# Nanobody mutations against a Nostoc nuclear transport factor 2 family protein

The target is a nuclear transport factor 2 family protein from an unclassified Nostoc.

Target sequence: MSTRKVIENYYEYLNNGFAQGDLSKWVGIFAEDFVMDEQLAGRQEGVQPMAILADKMLEGYTKWIMHLRKVLVEGDQAFVLWEVEATTSNGVDINTKGANYYRVKNDKVVYLSNYHDSVPFNTDVAFTSMRT

Starting nanobody, numbered sequentially like the target: QVQLQESGGGLVQPGGSLRLSCAASGSVSSILIIGWYRQVPGKERELVATISRRSLTVFADSARGRFTISRGNAKNTVYLQMNNLKPEDTAVYYCWSFDRSAPEGITWGQGTQVTVSS

Structure prediction before any mutation:
């Protein structure tokens, strides 16, 4: 698969998986040695934290829809500009935007970092509970 | 504290099947992820399969399509069904869990030997 296709699958699997209550396909896109520097969750190493995060997202949110606005690819790297529509399980609506950097290898995401305004997520308990 | 006890290992011919069981006891409500790693002598332990509280499964590429992981009715037992076994599946299989209450969060079982040989 191309790097672009892996990134498109990332967003498709996240959106469809959240809507269906099953994020297994989304988590399956991450390499076993995956690393992320997620702005709310902090640094996470391995694929197992992503399985935990997926569970926490399904518990902490009733709505999670990512809108893919721009994808720029260079080799095995990508930058994505996104928008998110989310609603917490306590009924707080979040509509904001951000950017993700990705590195892809062997059709898996091996690294992710992101950048967004944290204030809209001030009531988040899913991502923030990942911090140790 | 969480304790993990494996069972179901043994000798099987290539192409055969085995079902491993892991019984968890103690502070089981604190477990976030439970599953299986394996170790070939002289190598590091490697992922086989895990299952989350909401039954999200993760598989190593070598296991995908041949192995399944599931919980028992009481949810304190986890099963690994291994089909179409190959000689390279020969290893000690460890039940493994992660929770936030333990030091480093990880618990290992004692291991059960699986040998695939003609």
């Amino acid at each position: 698969m191309s790097t672009r296709k892996v990134i498109e699958n990332y967003y498709e699997y996240l959106n469809n998986g959240f809507a269906q209550g099953d994020l297994s396909k989304w988590v399956g896109i991450f390499a076993e040695d995956f690393v992320m520097d997620e702005q709310l969750a902090g640094r996470q190493e391995g694929v197992q934290p992503m399985a935990i995060l997926a569970d926490k997202m399904l518990e902490g949110y009733t709505k999670w829809i990512m809108h893919l606005r721009k994808v720029l690819v260079e080799g095995d790297q990508a930058f994505v500009l996104w928008e998110v529509e989310a609603t917490t399980s306590n009924g707080v609506d979040i509509n904001t935007k951000g950017a993700n950097y990705y590195r892809v290898k062997n059709d898996k995401v091996v690294y992710l970092s992101n950048y967004h305004d944290s204030v809209p997520f001030n009531t988040d308990v899913a991502f923030t509970s990942m911090r140790t | 504290q969480v304790q993990l006890q494996e069972s179901g290992g043994g000798l099987v011919q290539p192409g055969g099947s085995l079902r491993l069981s892991c019984a968890a006891s103690g502070s089981v409500s604190s477990i976030l992820i439970i599953g299986w790693y394996r170790q070939v002598p002289g190598k590091e332990r490697e992922l086989v399969a895990t299952i989350s509280r909401r039954s999200l499964t993760v598989f190593a590429d070598s296991a995908r399509g041949r192995f399944t992981i599931s919980r028992g009715n009481a949810k304190n037992t986890v099963y690994l069904q291994m089909n179409n076994l190959k000689p390279e599946d020969t290893a000690v299989y460890y039940c493994w869990s992660f929770d936030r209450s333990a030091p480093e969060g990880i618990t290992w079982g004692q291991g059960t030997q699986v040998t695939v040989s003609s």

All structures and binding effects here are computed predictions rather than laboratory measurements.

## T57Y

Binder T57, in CDR2, only grazes target S24, and T57Y puts a large aromatic ring there. Predicted binding moves sharply downward from the starting design. The mutant has no reliable pose, so crowding by the ring is only a possible explanation. The starting design remains the current lead.

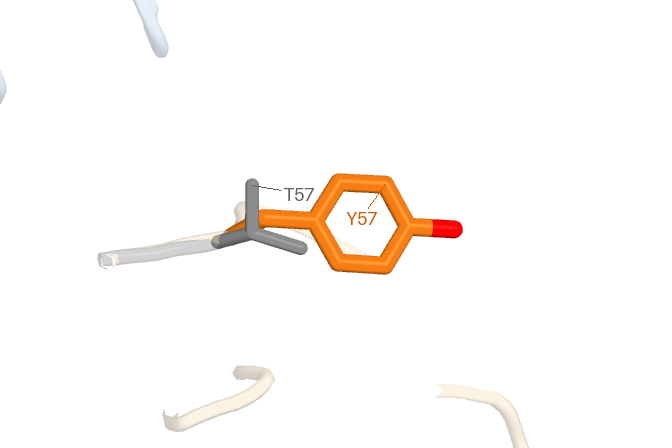
T57Y, with the old side chain gray and the new one orange; target residues, blue in other close-ups, are too distant to appear. These views use one predicted model apiece and draw its polar contacts as dashes; a bond that most other predictions lack is treated as absent in the text.

## R100D

Binder R100, in CDR3, hydrogen-bonds to the backbone of target S129 and sits near the likewise positive target K56. When R100D is introduced into the current lead, predicted binding improves. D100 makes no consistent contact in this model, so relief of charge repulsion probably outweighs the lost hydrogen bond. R100D is carried forward.

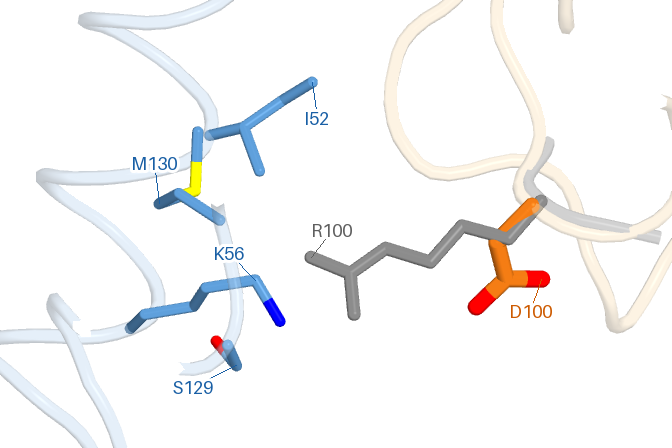
R100D with target I52, K56, S129 and M130.

## T50N/R54N/T57G

In the binder's CDR2, T50 brushes target Q48, and T57 has no stable contact. R54 lies against target D55 and L58, with a backbone hydrogen bond to D55. Computationally, the triple mutant binds far less well than the current lead. It cannot be placed reliably, and no single mutation can be blamed. None is kept.

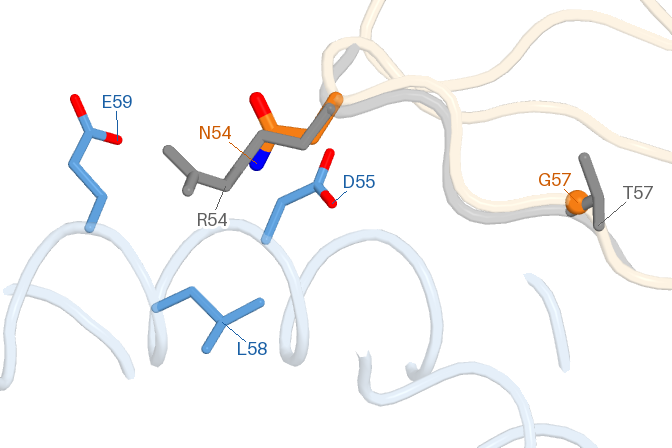
R54N and T57G overlaid on the earlier pose, with target D55, L58 and E59.

## L56I

Binder L56, in CDR2, rests on a largely nonpolar helical patch formed by target L23, S24, V27 and A51. With L56I, the direction of predicted binding is upward. I56 keeps these contacts and adds target D22 and A54. Binder T50 replaces Y37 in hydrogen-bonding to target Q48, and binder T57 gains a backbone hydrogen bond to target S24. Branching closer to the backbone may fit the patch better. L56I joins the current lead.

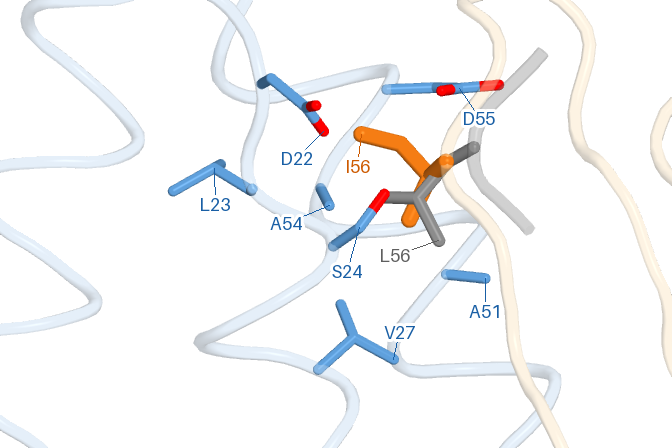
L56I with target D22, L23, S24, V27, A51 and A54.

## R54S

R54S shortens the binder side chain that lies against target D55 and L58. Once it enters the current lead, modelled binding declines steeply. S54 keeps the backbone hydrogen bond to D55 and adds one from its side chain, but the packing against D55 and L58 disappears. Binder T50 also loses target Q48. The extra bond apparently cannot replace the arginine's long contact surface, and R54 stays.

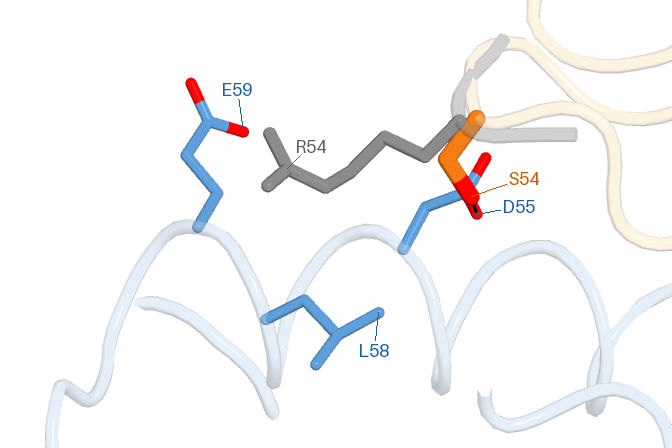
R54S with target D55, L58 and E59.

## L32M/I33Y/T50N

Binder L32 and I33, in CDR1, both touch target I52. I33 also meets target Q48, to which binder T50 hydrogen-bonds. The mutant is computed to bind much more poorly than the current lead and has no dependable pose. Tyrosine may be too bulky at position 33, but its effect is not isolated. The set is dropped.

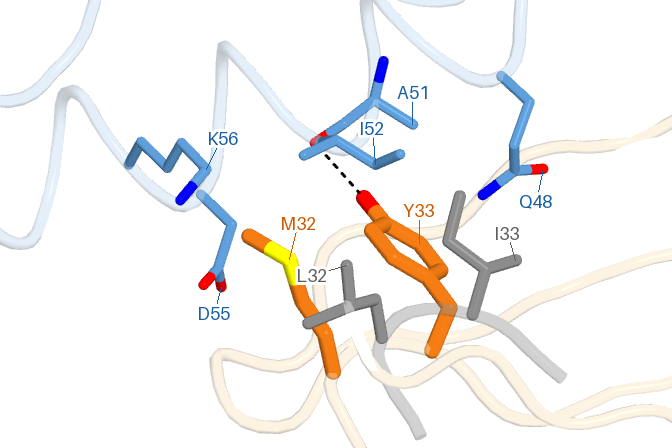
L32M and I33Y with target Q48, A51, I52, D55 and K56.

## S52R/R53K/I56G

In CDR2, binder S52 hydrogen-bonds to target D55, R53 makes a backbone hydrogen bond to it, and I56 covers the target's nonpolar patch. Predicted binding heads sharply downward with these mutations, and no credible pose emerges. Crowding at position 52 and loss of the side chain at 56 could both contribute. The current lead is unchanged.

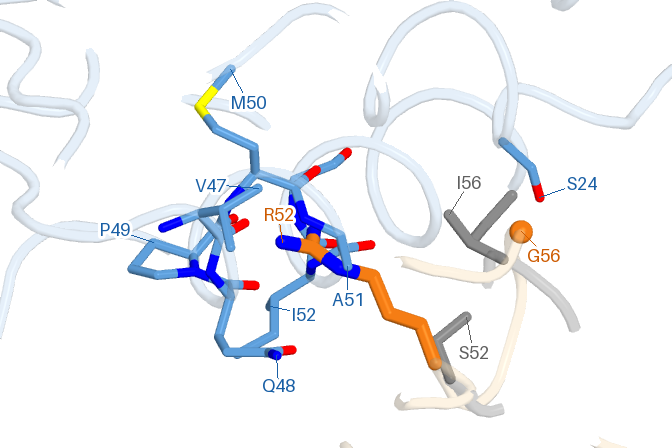
S52R and I56G overlaid on the earlier pose, with target residues including S24, Q48, A51 and I52.

## R54V

R54V puts a short, branched hydrophobe where the binder's arginine meets target D55 and L58. When it is introduced, predicted binding falls far below the current lead, with no trustworthy pose. Since serine also fares badly, reach may matter more here than polarity. R54 is retained.

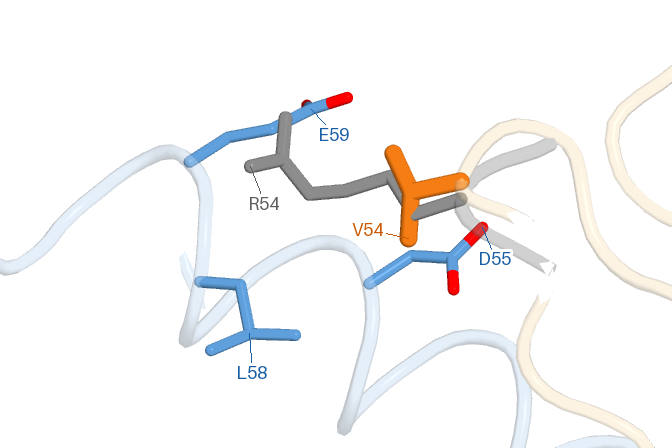
R54V with target D55, L58 and E59.

## I56P

I56P replaces the binder residue covering the patch around target L23, V27 and A51. Computationally, the mutant compares very unfavorably with the current lead, and its placement is uncertain. Proline restricts the backbone and lacks an amide hydrogen, so it may distort CDR2. I56 stays.

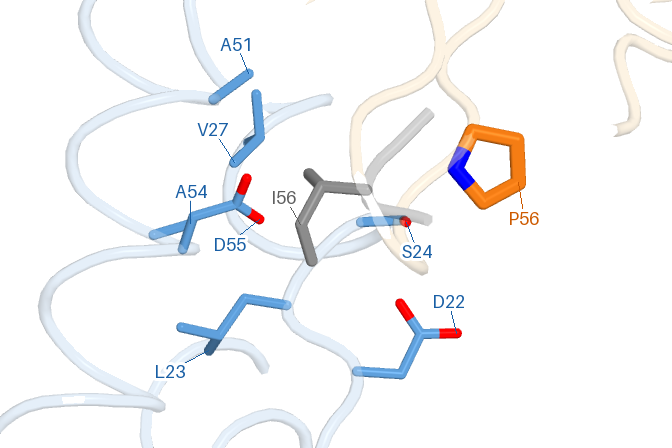
I56P overlaid on the earlier pose, with target L23, S24, V27 and A51.

## F98Q

Binder F98, in CDR3, leans on target I52, and F98Q exchanges its ring for a polar amide. Predicted binding shows no clear shift from the current lead. Q98 only skims I52, while the hydrogen bond to target Q48 passes from binder T50 to Y37. The ring seems dispensable in this setting, but F98Q is not carried forward.

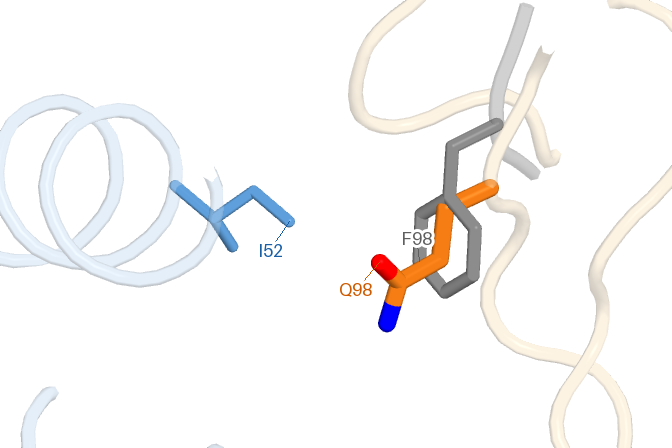
F98Q with target I52.

## L32N/T50A/S55N

Binder L32 contacts target I52, T50 hydrogen-bonds to target Q48, and S55, in CDR2, lightly touches target D22 and S24. When these mutations enter the current lead, predicted binding improves. N32 still meets I52, while A50 and N55 make no lasting contacts.

Target Q48 now hydrogen-bonds to binder framework residue Y37 and touches framework L47, which leaves target E32. Binder S52 gains target A51, and I56 loses target D22 and A54. The smaller A50 may let Q48 settle against the framework, although no mutation can be credited alone. All three are kept.

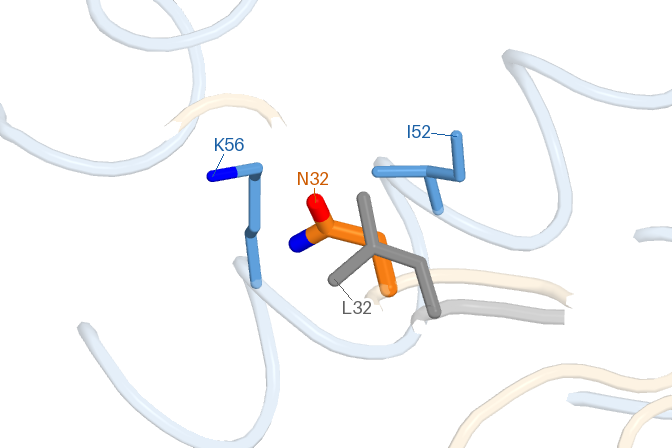
L32N with target I52 and K56.

## I56W

I56W places the largest side chain where the binder meets target L23, S24, V27 and A51. The mutant is computed to bind far worse than the current lead. It adopts a different pose, with W56 against target F79, S113, N114 and Y115, hydrogen-bonding to S113 and the N114 backbone. Tryptophan probably does not fit the original patch. I56 is retained.

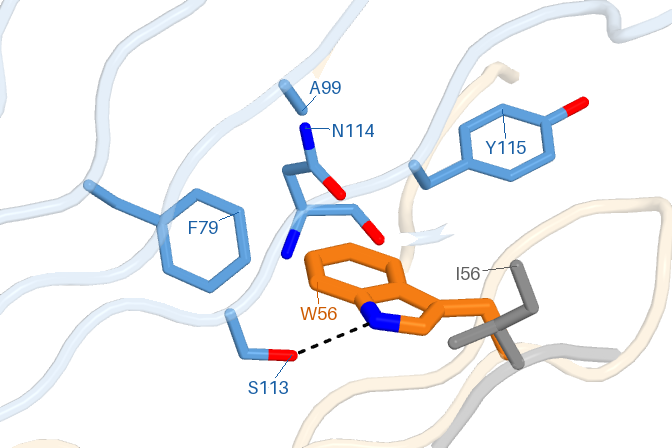
I56W with target F79, S113, N114 and Y115, the earlier binder overlaid on the mutant's pose.

## S52Y

Binder S52 sits against target A51 and hydrogen-bonds to target D55. S52Y sends predicted binding steeply downward from the current lead, leaving no reliable pose. Tyrosine also has a hydroxyl, but its ring probably needs more room than this close approach allows. S52 stays.

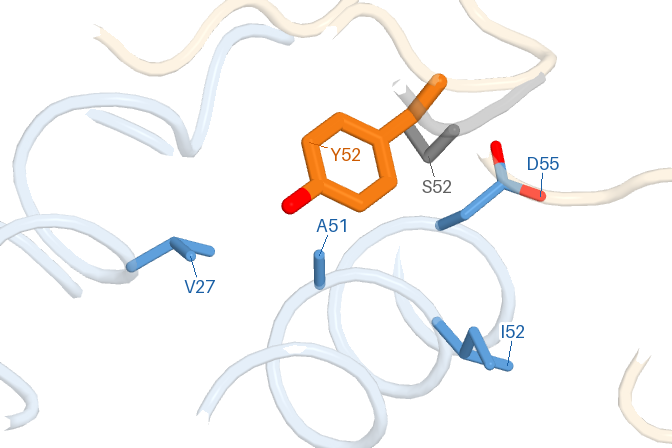
S52Y with target V27, A51, I52 and D55.

## R53V/F59L/D100G

Binder R53 makes a backbone hydrogen bond to target D55, and F59, in CDR2, grazes target E32. In the current lead, binder D100 forms a salt bridge with target K56. When the mutations are introduced, modelled binding declines greatly. V53 keeps the backbone bond, L59 has no regular partner, and G100 only brushes target T132. Binder V58 also loses target Q48. The missing salt bridge is a plausible cause, though not an isolated one. None is kept.

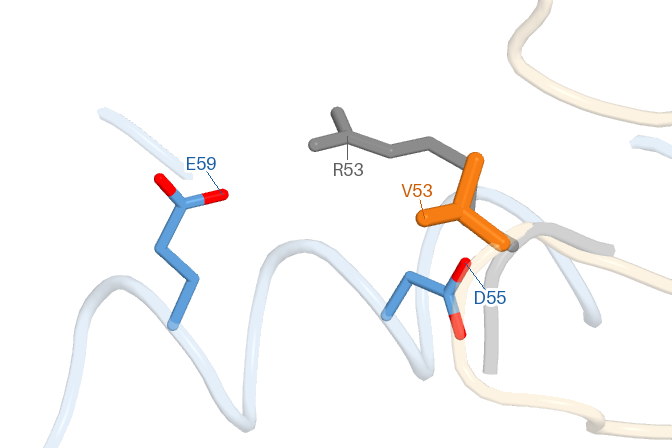
R53V with target D55 and E59.

## S52K/R54N/F59I

Binder S52 and R54 both engage target D55, while F59 has slight contact with target E32. Computationally, this mutant binds much less favorably than the current lead and lacks a convincing pose. That fits the single mutants at positions 52 and 54, though the contributions cannot be separated. The set is discarded.

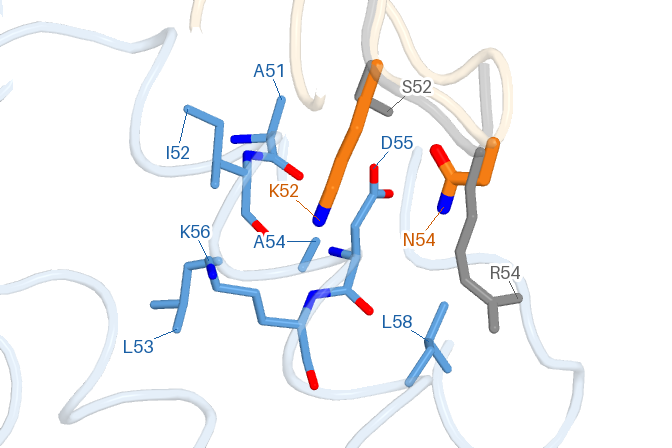
S52K and R54N overlaid on the earlier pose, with target A51, I52, D55 and L58.

## F98L

F98L puts a smaller hydrophobe where the binder's ring rests on target I52. Predicted binding turns sharply downward from the current lead. L98 still contacts I52, but binder I56 loses target S24, V58 loses target Q48, and D61 loses its backbone hydrogen bond to target E32. The local contacts do not explain why leucine is costly when glutamine is tolerated in an earlier lead. F98 stays.

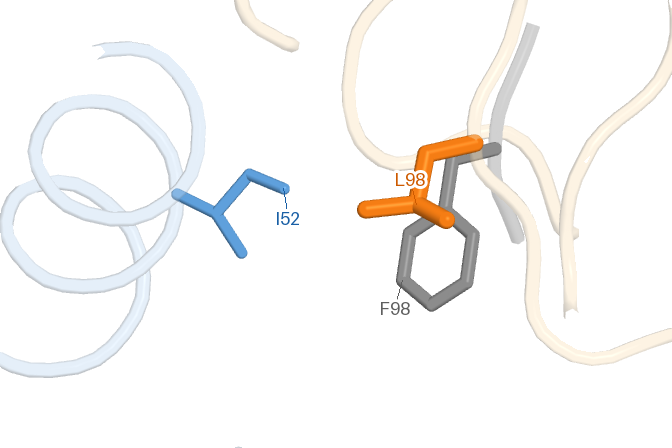
F98L with target I52.

## L32N/T50A/S55N/L56I/R100D

The best design overall carries these mutations. It has a confidently modelled interface and is predicted to bind far better than the starting nanobody.

Final sequence: QVQLQESGGGLVQPGGSLRLSCAASGSVSSINIIGWYRQVPGKERELVAAISRRNITVFADSARGRFTISRGNAKNTVYLQMNNLKPEDTAVYYCWSFDDSAPEGITWGQGTQVTVSS

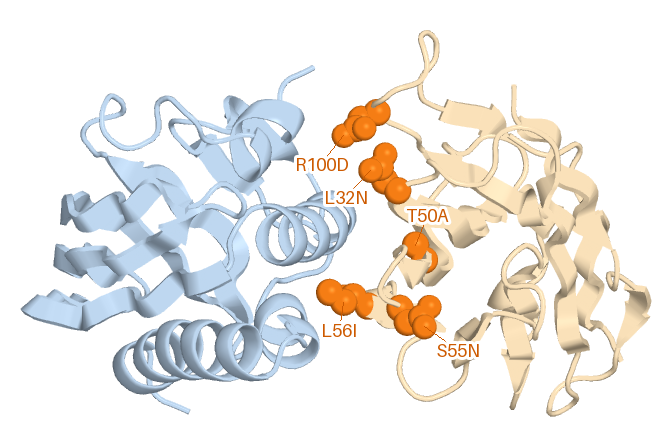
The final complex, with the target pale blue, the binder pale orange and side chains that differ from the start as orange spheres.

## What this target wants from a binder

The predictions favor a close fit between CDR2 and the target's helices. Binder position 56 suits a medium hydrophobe, preferably isoleucine, against target L23, S24, V27 and A51. Target D55 is best served by a small hydrogen-bonding serine at binder position 52 and backbone bonds from 53 and 54, with the long R54 also reaching target L58.

Around target Q48, the favored arrangement uses binder I33, Y37, L47, V58 and W96, while binder N32, I33 and F98 cover target I52. N32, A50 and N55 are supported only as a set. Near target K56, aspartate is preferred over arginine at binder position 100.

The predictions argue against bulky residues at binder position 52, short ones at 54, proline or tryptophan at 56, tyrosine at 57 and leucine at 98.